A tryptophan on one strand of the target lay where two heavy-chain loops of an antibody Fv met its surface. The target was a proteinase inhibitor I42 chagasin domain-containing protein from Bacillaceae, and the Fv was the starting binder. All structures and changes in binding described here came from prediction, not from measurement.

Target sequence: MFYYFSIPQEQPIPTVTTSAGLSLPVTEGSYCWKGPRSAECVDKVFTDPIEMGKQYEPTKVAPNQKVSVRFGQAPPQEMIIEQWVEDGYVKGIDFERDEVTAPTEKGLYFYYIKAQWKEGDGHYAFALEVK

Starting Fv: VH: QVQLKESGPGLVQPSQTLSLTCTVSGFPPTRGRVNWVRQATGRGLEWMGGVQTSGFSYYNSALKSRLTITRDTSKSQVFLKMHSLQSEDTATYYCARVKEIFGLTSDIMDAWGQGTTVTVSS VL: DIQMTQSPASLSASLGETVTIECRASEDILKRLAWYQQKPGKSPQLLIYNNNDLATGVPSRFSGSGSGTQYSLKINSLQSEDVASYFCQHQWFNKYTFGGGTKLELK

Predicted structure:
Amino acid sequence: MFYYFSIPQEQPIPTVTTSAGLSLPVTEGSYCWKGPRSAECVDKVFTDPIEMGKQYEPTKVAPNQKVSVRFGQAPPQEMIIEQWVEDGYVKGIDFERDEVTAPTEKGLYFYYIKAQWKEGDGHYAFALEVK
Amino acid sequence: QVQLKESGPGLVQPSQTLSLTCTVSGFPPTRGRVNWVRQATGRGLEWMGGVQTSGFSYYNSALKSRLTITRDTSKSQVFLKMHSLQSEDTATYYCARVKEIFGLTSDIMDAWGQGTTVTVSS
Amino acid sequence: DIQMTQSPASLSASLGETVTIECRASEDILKRLAWYQQKPGKSPQLLIYNNNDLATGVPSRFSGSGSGTQYSLKINSLQSEDVASYFCQHQWFNKYTFGGGTKLELK
């Protein structure tokens, strides 16, 4: 008996890269995961997604620059991406072909990702600065 | 202080469309979530669906084909529209705030409306 | 999809007694379970979340426990204001499932 891939022991963490090939730091939030040998939920408490995104320096990007969000061999069944702005509104982000398009207006933008697999779920954040 | 209030018709005919409104206050509608939960008389609670912070909605799979949940953030209102009503849709309908505590693996429904009773006549 | 089975469906107990309400999941839910209290004629209210964390204002005589597929709500030293229906609830991503409920009455 063989798998066409191994079920990850821990929840997948996305690789986030700019169209220029720069990898972004990603803050890992809370998750639940049913791995091959064990199952667990891990709580990681933050005030909001902006605090999550501030764990690392924002990545500088150009207006309209593409940012790839990939889980490699373990794509989620469902995913929600929200754009958070300091003292602003929360905006749902259309996600197509593993990509997010950076805004046209200069500023700081915090992205909050909620993803679901058959095996569990995960929450993530990263920050962009549009220059 | 979070408040939610359901409003809509109390009596509807079979096969018609139900339209309910949840009016909310005490939290920014663009930073919270609202669920709809119903309860037939003397029965348990059934989650129907809800609107996310993103503005997208999720539904109970059993109701998805006839249920639409939307919001108007400028009026602090969340709407439920359900087609093809039948007698088993007679219930008290609640809206509830989902408080997302960032860092917990489970969200909580920590504030509920008083409910509105909908009877689907025979 | 995950099913939640609650037992008993109804329960009678005397003041001061300890009662236990059971909730069984069709698969391991990793302690992602909440309990709601619904007093007669009122809306549900959150009682316990994350299996064993008390909601604000909930007396310490309430406690939650369990793991895997088996969970319990315990009420120590039953008070008259505890007459209510109790519902367990599981959440996965943005979807919610309730148990069938347990109606608690005084003898």

Numbering runs sequentially along each chain. The prefixes H: and L: mark the binder's heavy and light chains, and unprefixed residues belong to the target.

The tryptophan, W84, was contacted by H:R31 and H:F102. CDR-H3 also reached S30 to C32 and the loop around K44, while the light chain met K34, C41, D121 and the strand carrying K114 to Q116. Each trial was made on, and compared with, the parent sequence, meaning the best design up to that point.

The first trial, H:T105M + L:L30Y, replaced a CDR-H3 threonine resting on S30, Y31 and C32 and a CDR-L1 leucine lying against K34, A39 and C41. In this binder, the pair was predicted to reduce binding greatly. No reliable bound arrangement emerged. Both new side chains were larger and may have crowded the same strands, but their effects could not be separated.

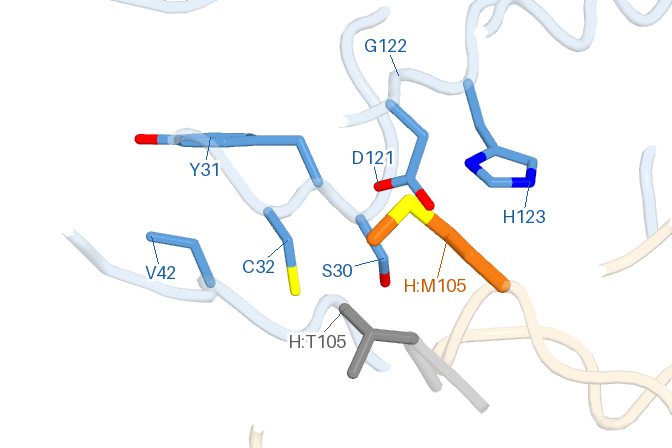
H:T105M beside S30, Y31 and C32, with the old side chain gray, the new one orange and target residues blue. These views use one predicted model apiece and draw its polar contacts as dashes; some don't hold up in repeat predictions, and the text doesn't count them.

H:T30I altered a CDR-H1 threonine that only grazed Y89 and V90. With this substitution, the complex was expected to form about as readily as before. The isoleucine settled against Y89, while the backbone hydrogen bond from H:G103 to S30 disappeared. A small hydrophobic gain at the rim apparently counted for little, and the parent sequence was kept.

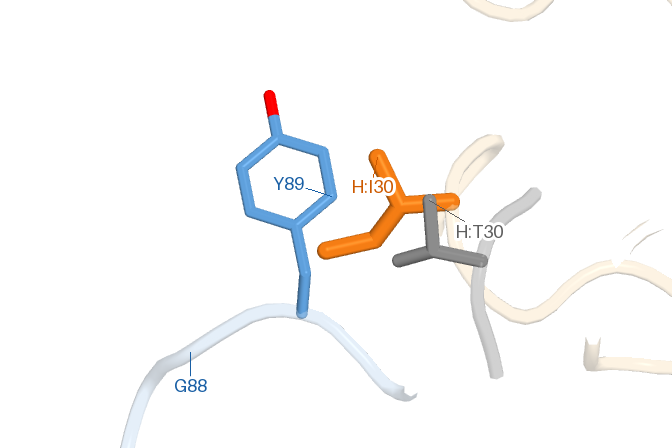
H:T30I near G88 and Y89.

H:T105Y placed an aromatic ring where the threonine had met S30, Y31 and C32. The predicted effect was weaker binding. Of those partners the tyrosine kept only C32. The backbone hydrogen bonds from H:F102 to F46 and from H:G103 to S30 were lost, as was the contact of L:R32 with C41, although L:L30 reached C32. The ring was probably too bulky to let CDR-H3 sit closely.

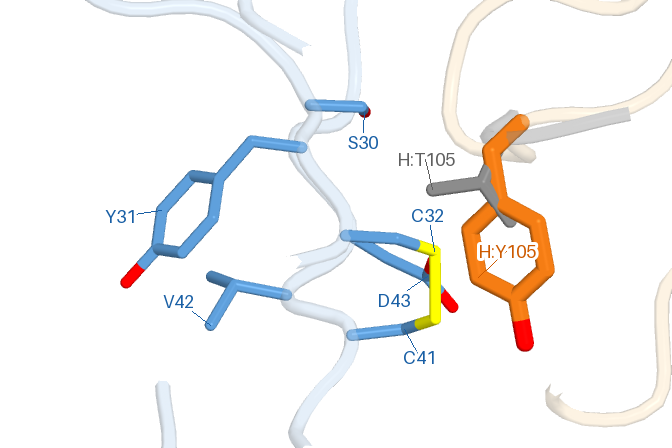
H:T105Y with S30, Y31, C32 and D43.

H:Y58G + L:F93L removed a CDR-H2 ring that lay on I80 and a CDR-L3 ring that spanned E78, I80, K114, A115 and Q116. The pair was computed to reduce binding, and the model could not place the binder with confidence. Stripping aromatic cover from I80 and its neighbours was a plausible cause, though neither substitution could be blamed individually.

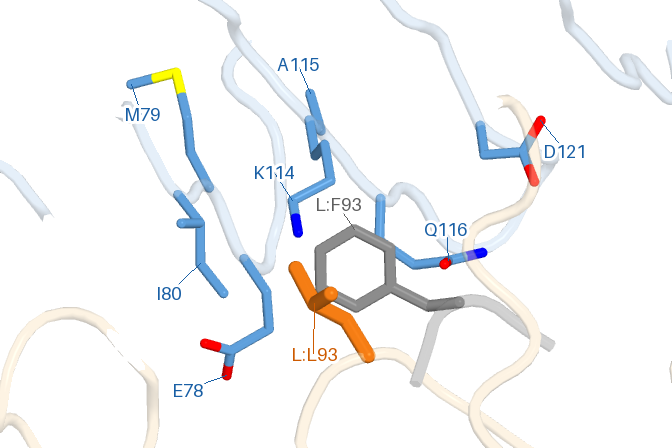
L:F93L among E78, I80, K114, A115 and Q116.

H:Y58F + H:T105S made smaller changes to the tyrosine on I80 and the threonine on S30 to C32. The resulting complex was predicted to form about as readily as that of the parent sequence, which was retained. The phenylalanine still covered I80, suggesting that the hydroxyl was dispensable. The serine exchanged the threonine's packing for side-chain and backbone hydrogen bonds to D43, so a small polar residue seemed to be tolerated there.

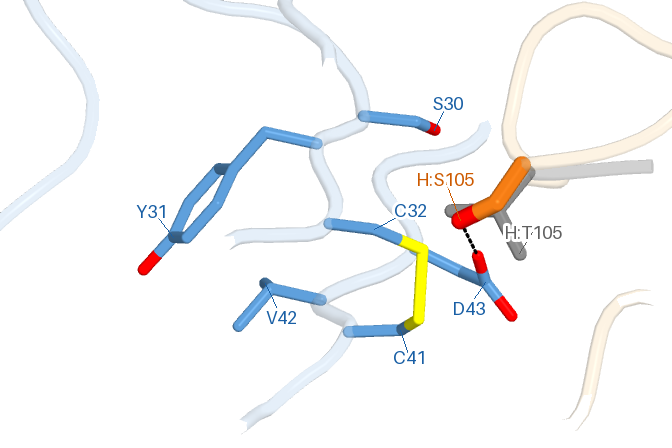
H:T105S with S30, Y31, C32 and D43.

L:D28N neutralised a CDR-L1 aspartate whose backbone was hydrogen-bonded to K34. The modelled effect was that binding became neither stronger nor weaker. Asparagine preserved the bond, as might be expected of a main-chain contact. Elsewhere L:L30 gained C32, while H:F102 left W84 and H:G103 lost its bond to S30. The substitution was not carried forward.

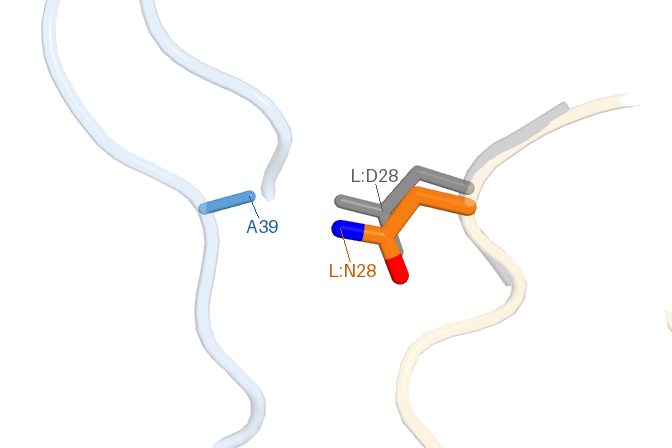
L:D28N near A39.

H:R31Y + H:F56I changed a CDR-H1 arginine that lay across W84 and V90 and hydrogen-bonded to the backbone of G88, along with a CDR-H2 phenylalanine that brushed D94. In this binder, the pair was predicted to leave binding essentially unaltered, and it was not adopted. The tyrosine held only V90, the isoleucine found no lasting partner, and H:F102 lost its backbone bond to F46. A large ring on V90 may have compensated for the missing arginine contacts.

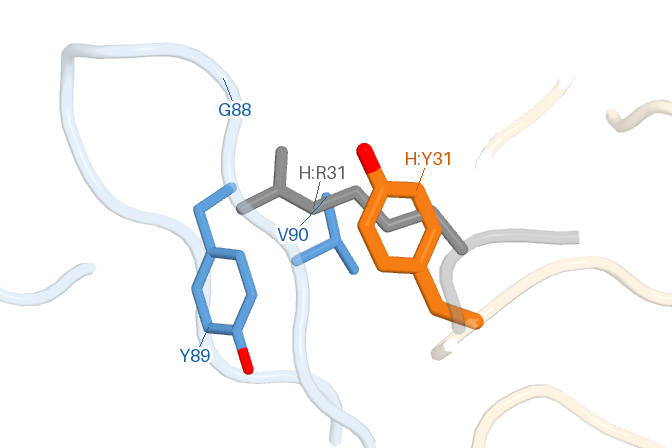
H:R31Y near G88, Y89 and V90, with the old binder superimposed on the new pose.

H:R31N shortened the same arginine, which had reached W84, V90 and G88. With this substitution, the complex was expected to form less readily. The asparagine scarcely reached V90, and H:F102 picked up M52 but lost W84 and its bond to F46; L:L30 gained C32. Since tyrosine had been tolerated, albeit in a pair, the position seemed to need size more than positive charge.

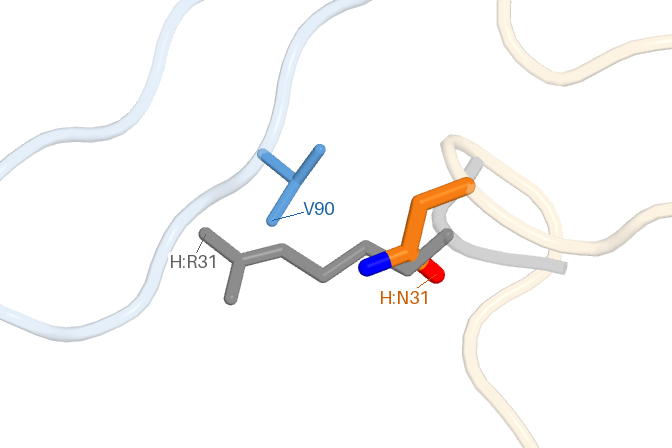
H:R31N near V90, with the old binder superimposed on the new pose.

H:T53R + L:L30N replaced a CDR-H2 threonine resting on V90 and the leucine against K34, A39 and C41. The computed effect was much weaker binding, and no dependable complex was obtained. A long charged side chain may have fitted poorly against V90, and an amide may have been a poor stand-in for leucine on a largely nonpolar patch. Either could have been responsible.

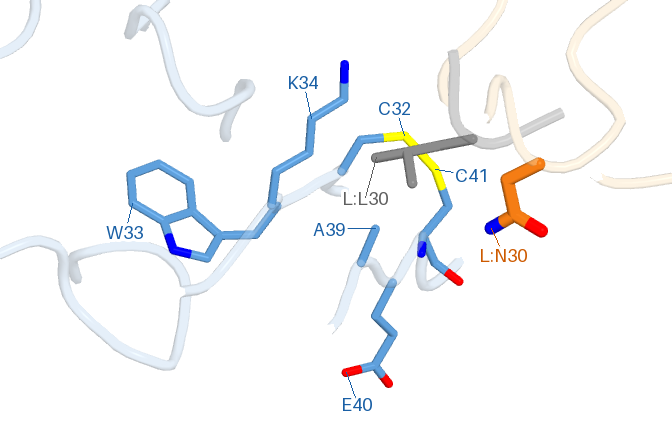
L:L30N beside K34, A39 and C41.

H:G103S added a side chain to a CDR-H3 glycine whose backbone was hydrogen-bonded to S30 and K44. In this binder, the substitution was predicted to boost binding, and it entered the parent sequence. The serine kept the bond to S30 but not the one to K44, and the backbone of H:F102 switched from F46 to S30. These exchanges did not clearly explain the gain, although serine may have steadied the loop by restricting its flexibility.

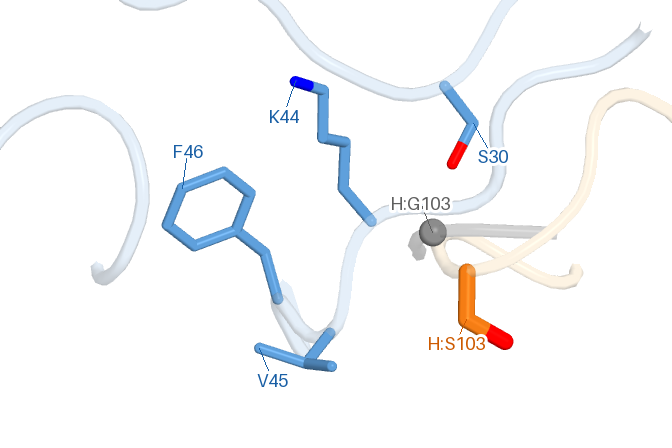
H:G103S with S30, K44 and F46.

H:R31Y + L:F93E changed the arginine, which now lay only on V90, and the phenylalanine covering E78 to I80 and K114 to Q116. With both substitutions, the complex was computed to form less readily. The tyrosine contacted Y89 and V90 and bonded to the backbone of G88. The glutamate kept only K114 and added a hydrogen bond to H123, while L:W92 reached G120. Loss of the broad aromatic contact, with a new acid near E78, was the likelier cause, though it was not tested alone.

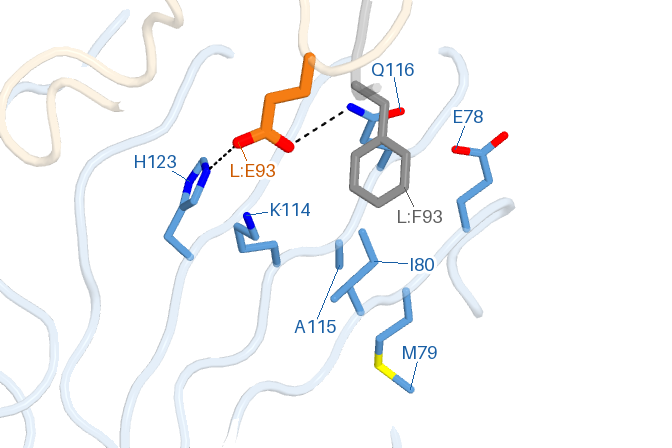
L:F93E among E78, I80, K114, Q116 and H123.

L:N94G + L:K95R altered adjacent CDR-L3 residues that had only light contact with I80 and E78, respectively. The predicted effect was stronger binding, and both were carried forward. The glycine had no persistent contact, whereas the arginine formed a salt bridge with E78. Its guanidinium group may have engaged the carboxylate better than lysine had, and glycine may have helped the loop adjust, but the gain belonged to the pair.

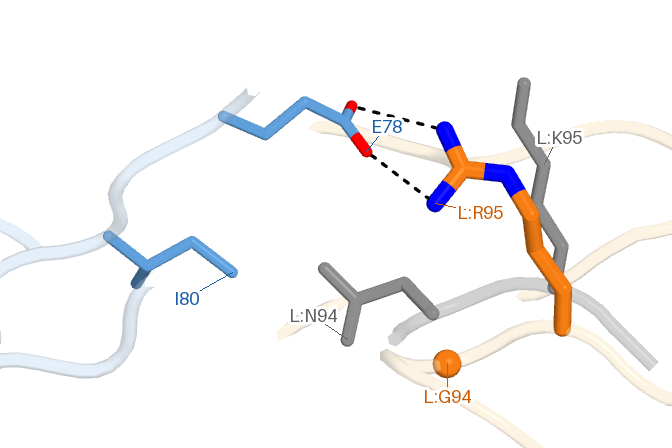
L:N94G and L:K95R near E78 and I80.

H:S54G + H:Y58F changed a CDR-H2 serine, by then resting on G92, and the tyrosine on I80. The pair was modelled as boosting binding and joined the parent sequence. The glycine backbone hydrogen-bonded to E82 and to the backbone of G92, while the phenylalanine stayed on I80. H:F56 gained G92 and H:R31 bonded to the backbone of V85, although H:T53 left E82 and H:T105 left H123. Removing the serine side chain probably let the loop approach more closely, but a contribution from H:Y58F could not be excluded.

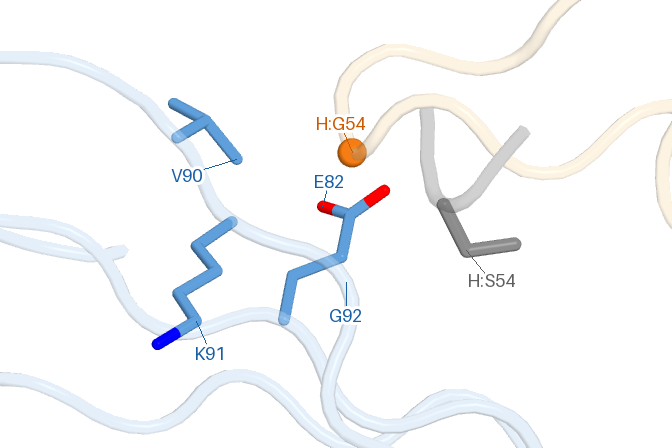
H:S54G with E82, V90, K91 and G92.

L:R32Y + L:F93Y replaced a CDR-L1 arginine that lay on C32 and formed a salt bridge with D121, and the phenylalanine on E78 and K114 to Q116. The resulting complex was expected to form far less readily. L:Y32 contacted C32 and C41 but lacked the salt bridge, and L:Y93 retained only Q116, with a backbone hydrogen bond. The heavy chain lost hydrogen bonds to V85, Y112 and S30, although H:F56 gained D94. The missing charge, the added hydroxyl or both may have shifted the whole Fv.

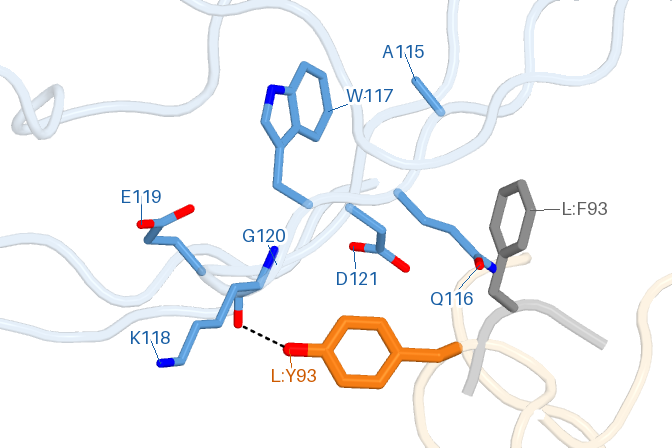
L:F93Y beside A115, Q116 and D121.

H:F56N removed a ring that had come to lie on I80, G92 and I93. The expected effect was that binding became neither stronger nor weaker. The asparagine made only glancing contact with I80, so the ring's packing apparently contributed little, in keeping with the earlier tolerance of isoleucine in a pair. The parent sequence was kept.

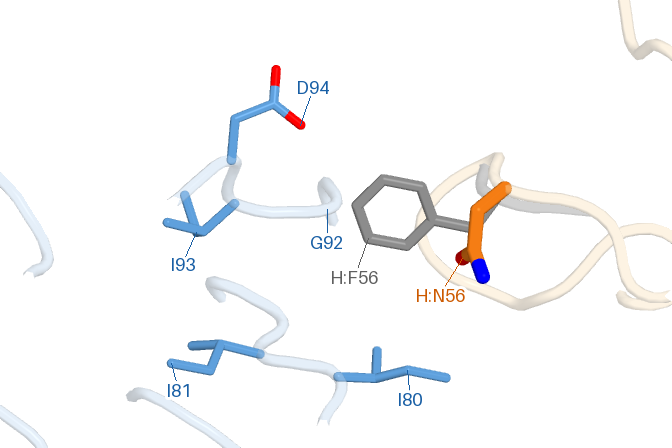
H:F56N near I80, G92 and I93.

The best design overall carried H:S54G + H:Y58F + H:G103S + L:N94G + L:K95R. It was predicted to bind far better than the starting Fv, with a confidently modelled interface.

Final Fv: VH: QVQLKESGPGLVQPSQTLSLTCTVSGFPPTRGRVNWVRQATGRGLEWMGGVQTGGFSFYNSALKSRLTITRDTSKSQVFLKMHSLQSEDTATYYCARVKEIFSLTSDIMDAWGQGTTVTVSS VL: DIQMTQSPASLSASLGETVTIECRASEDILKRLAWYQQKPGKSPQLLIYNNNDLATGVPSRFSGSGSGTQYSLKINSLQSEDVASYFCQHQWFGRYTFGGGTKLELK

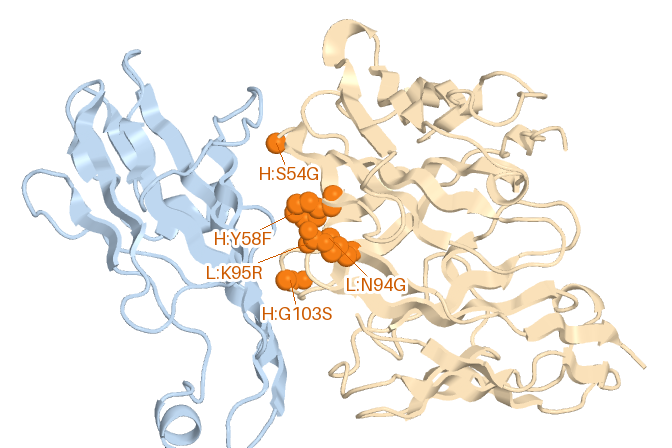
The final complex, with the target pale blue, the binder pale orange and the side chains that differ from the start as orange spheres.

Taken together, the predictions favored close main-chain contact from the heavy-chain loops. In the final model, H:G54 bonded to E82 and G92, and H:S103 to S30, K44 and F46. They also favored a small residue at H:105, a large one at H:31 over V90, and an aromatic ring at H:58 on I80. H:F102, lying on P49, W84 and Y112, and H:E100, bonded to Y112 and K114, were central to the modelled interface but were never varied.

On the light chain, the predictions favored phenylalanine at L:93 against K114 to Q116, leucine at L:30 near A39 and C41, and arginines at L:32 and L:95 opposite D121 and E78, the latter with glycine at L:94. All of these preferences rested on paired substitutions. H:30, H:56 and L:28 tolerated the changes tried. The predictions argued against bulk at H:105 and a short side chain at H:31 and, less certainly, against arginine at H:53, removal of the ring at H:58, or replacement of L:L30, L:R32 or L:F93.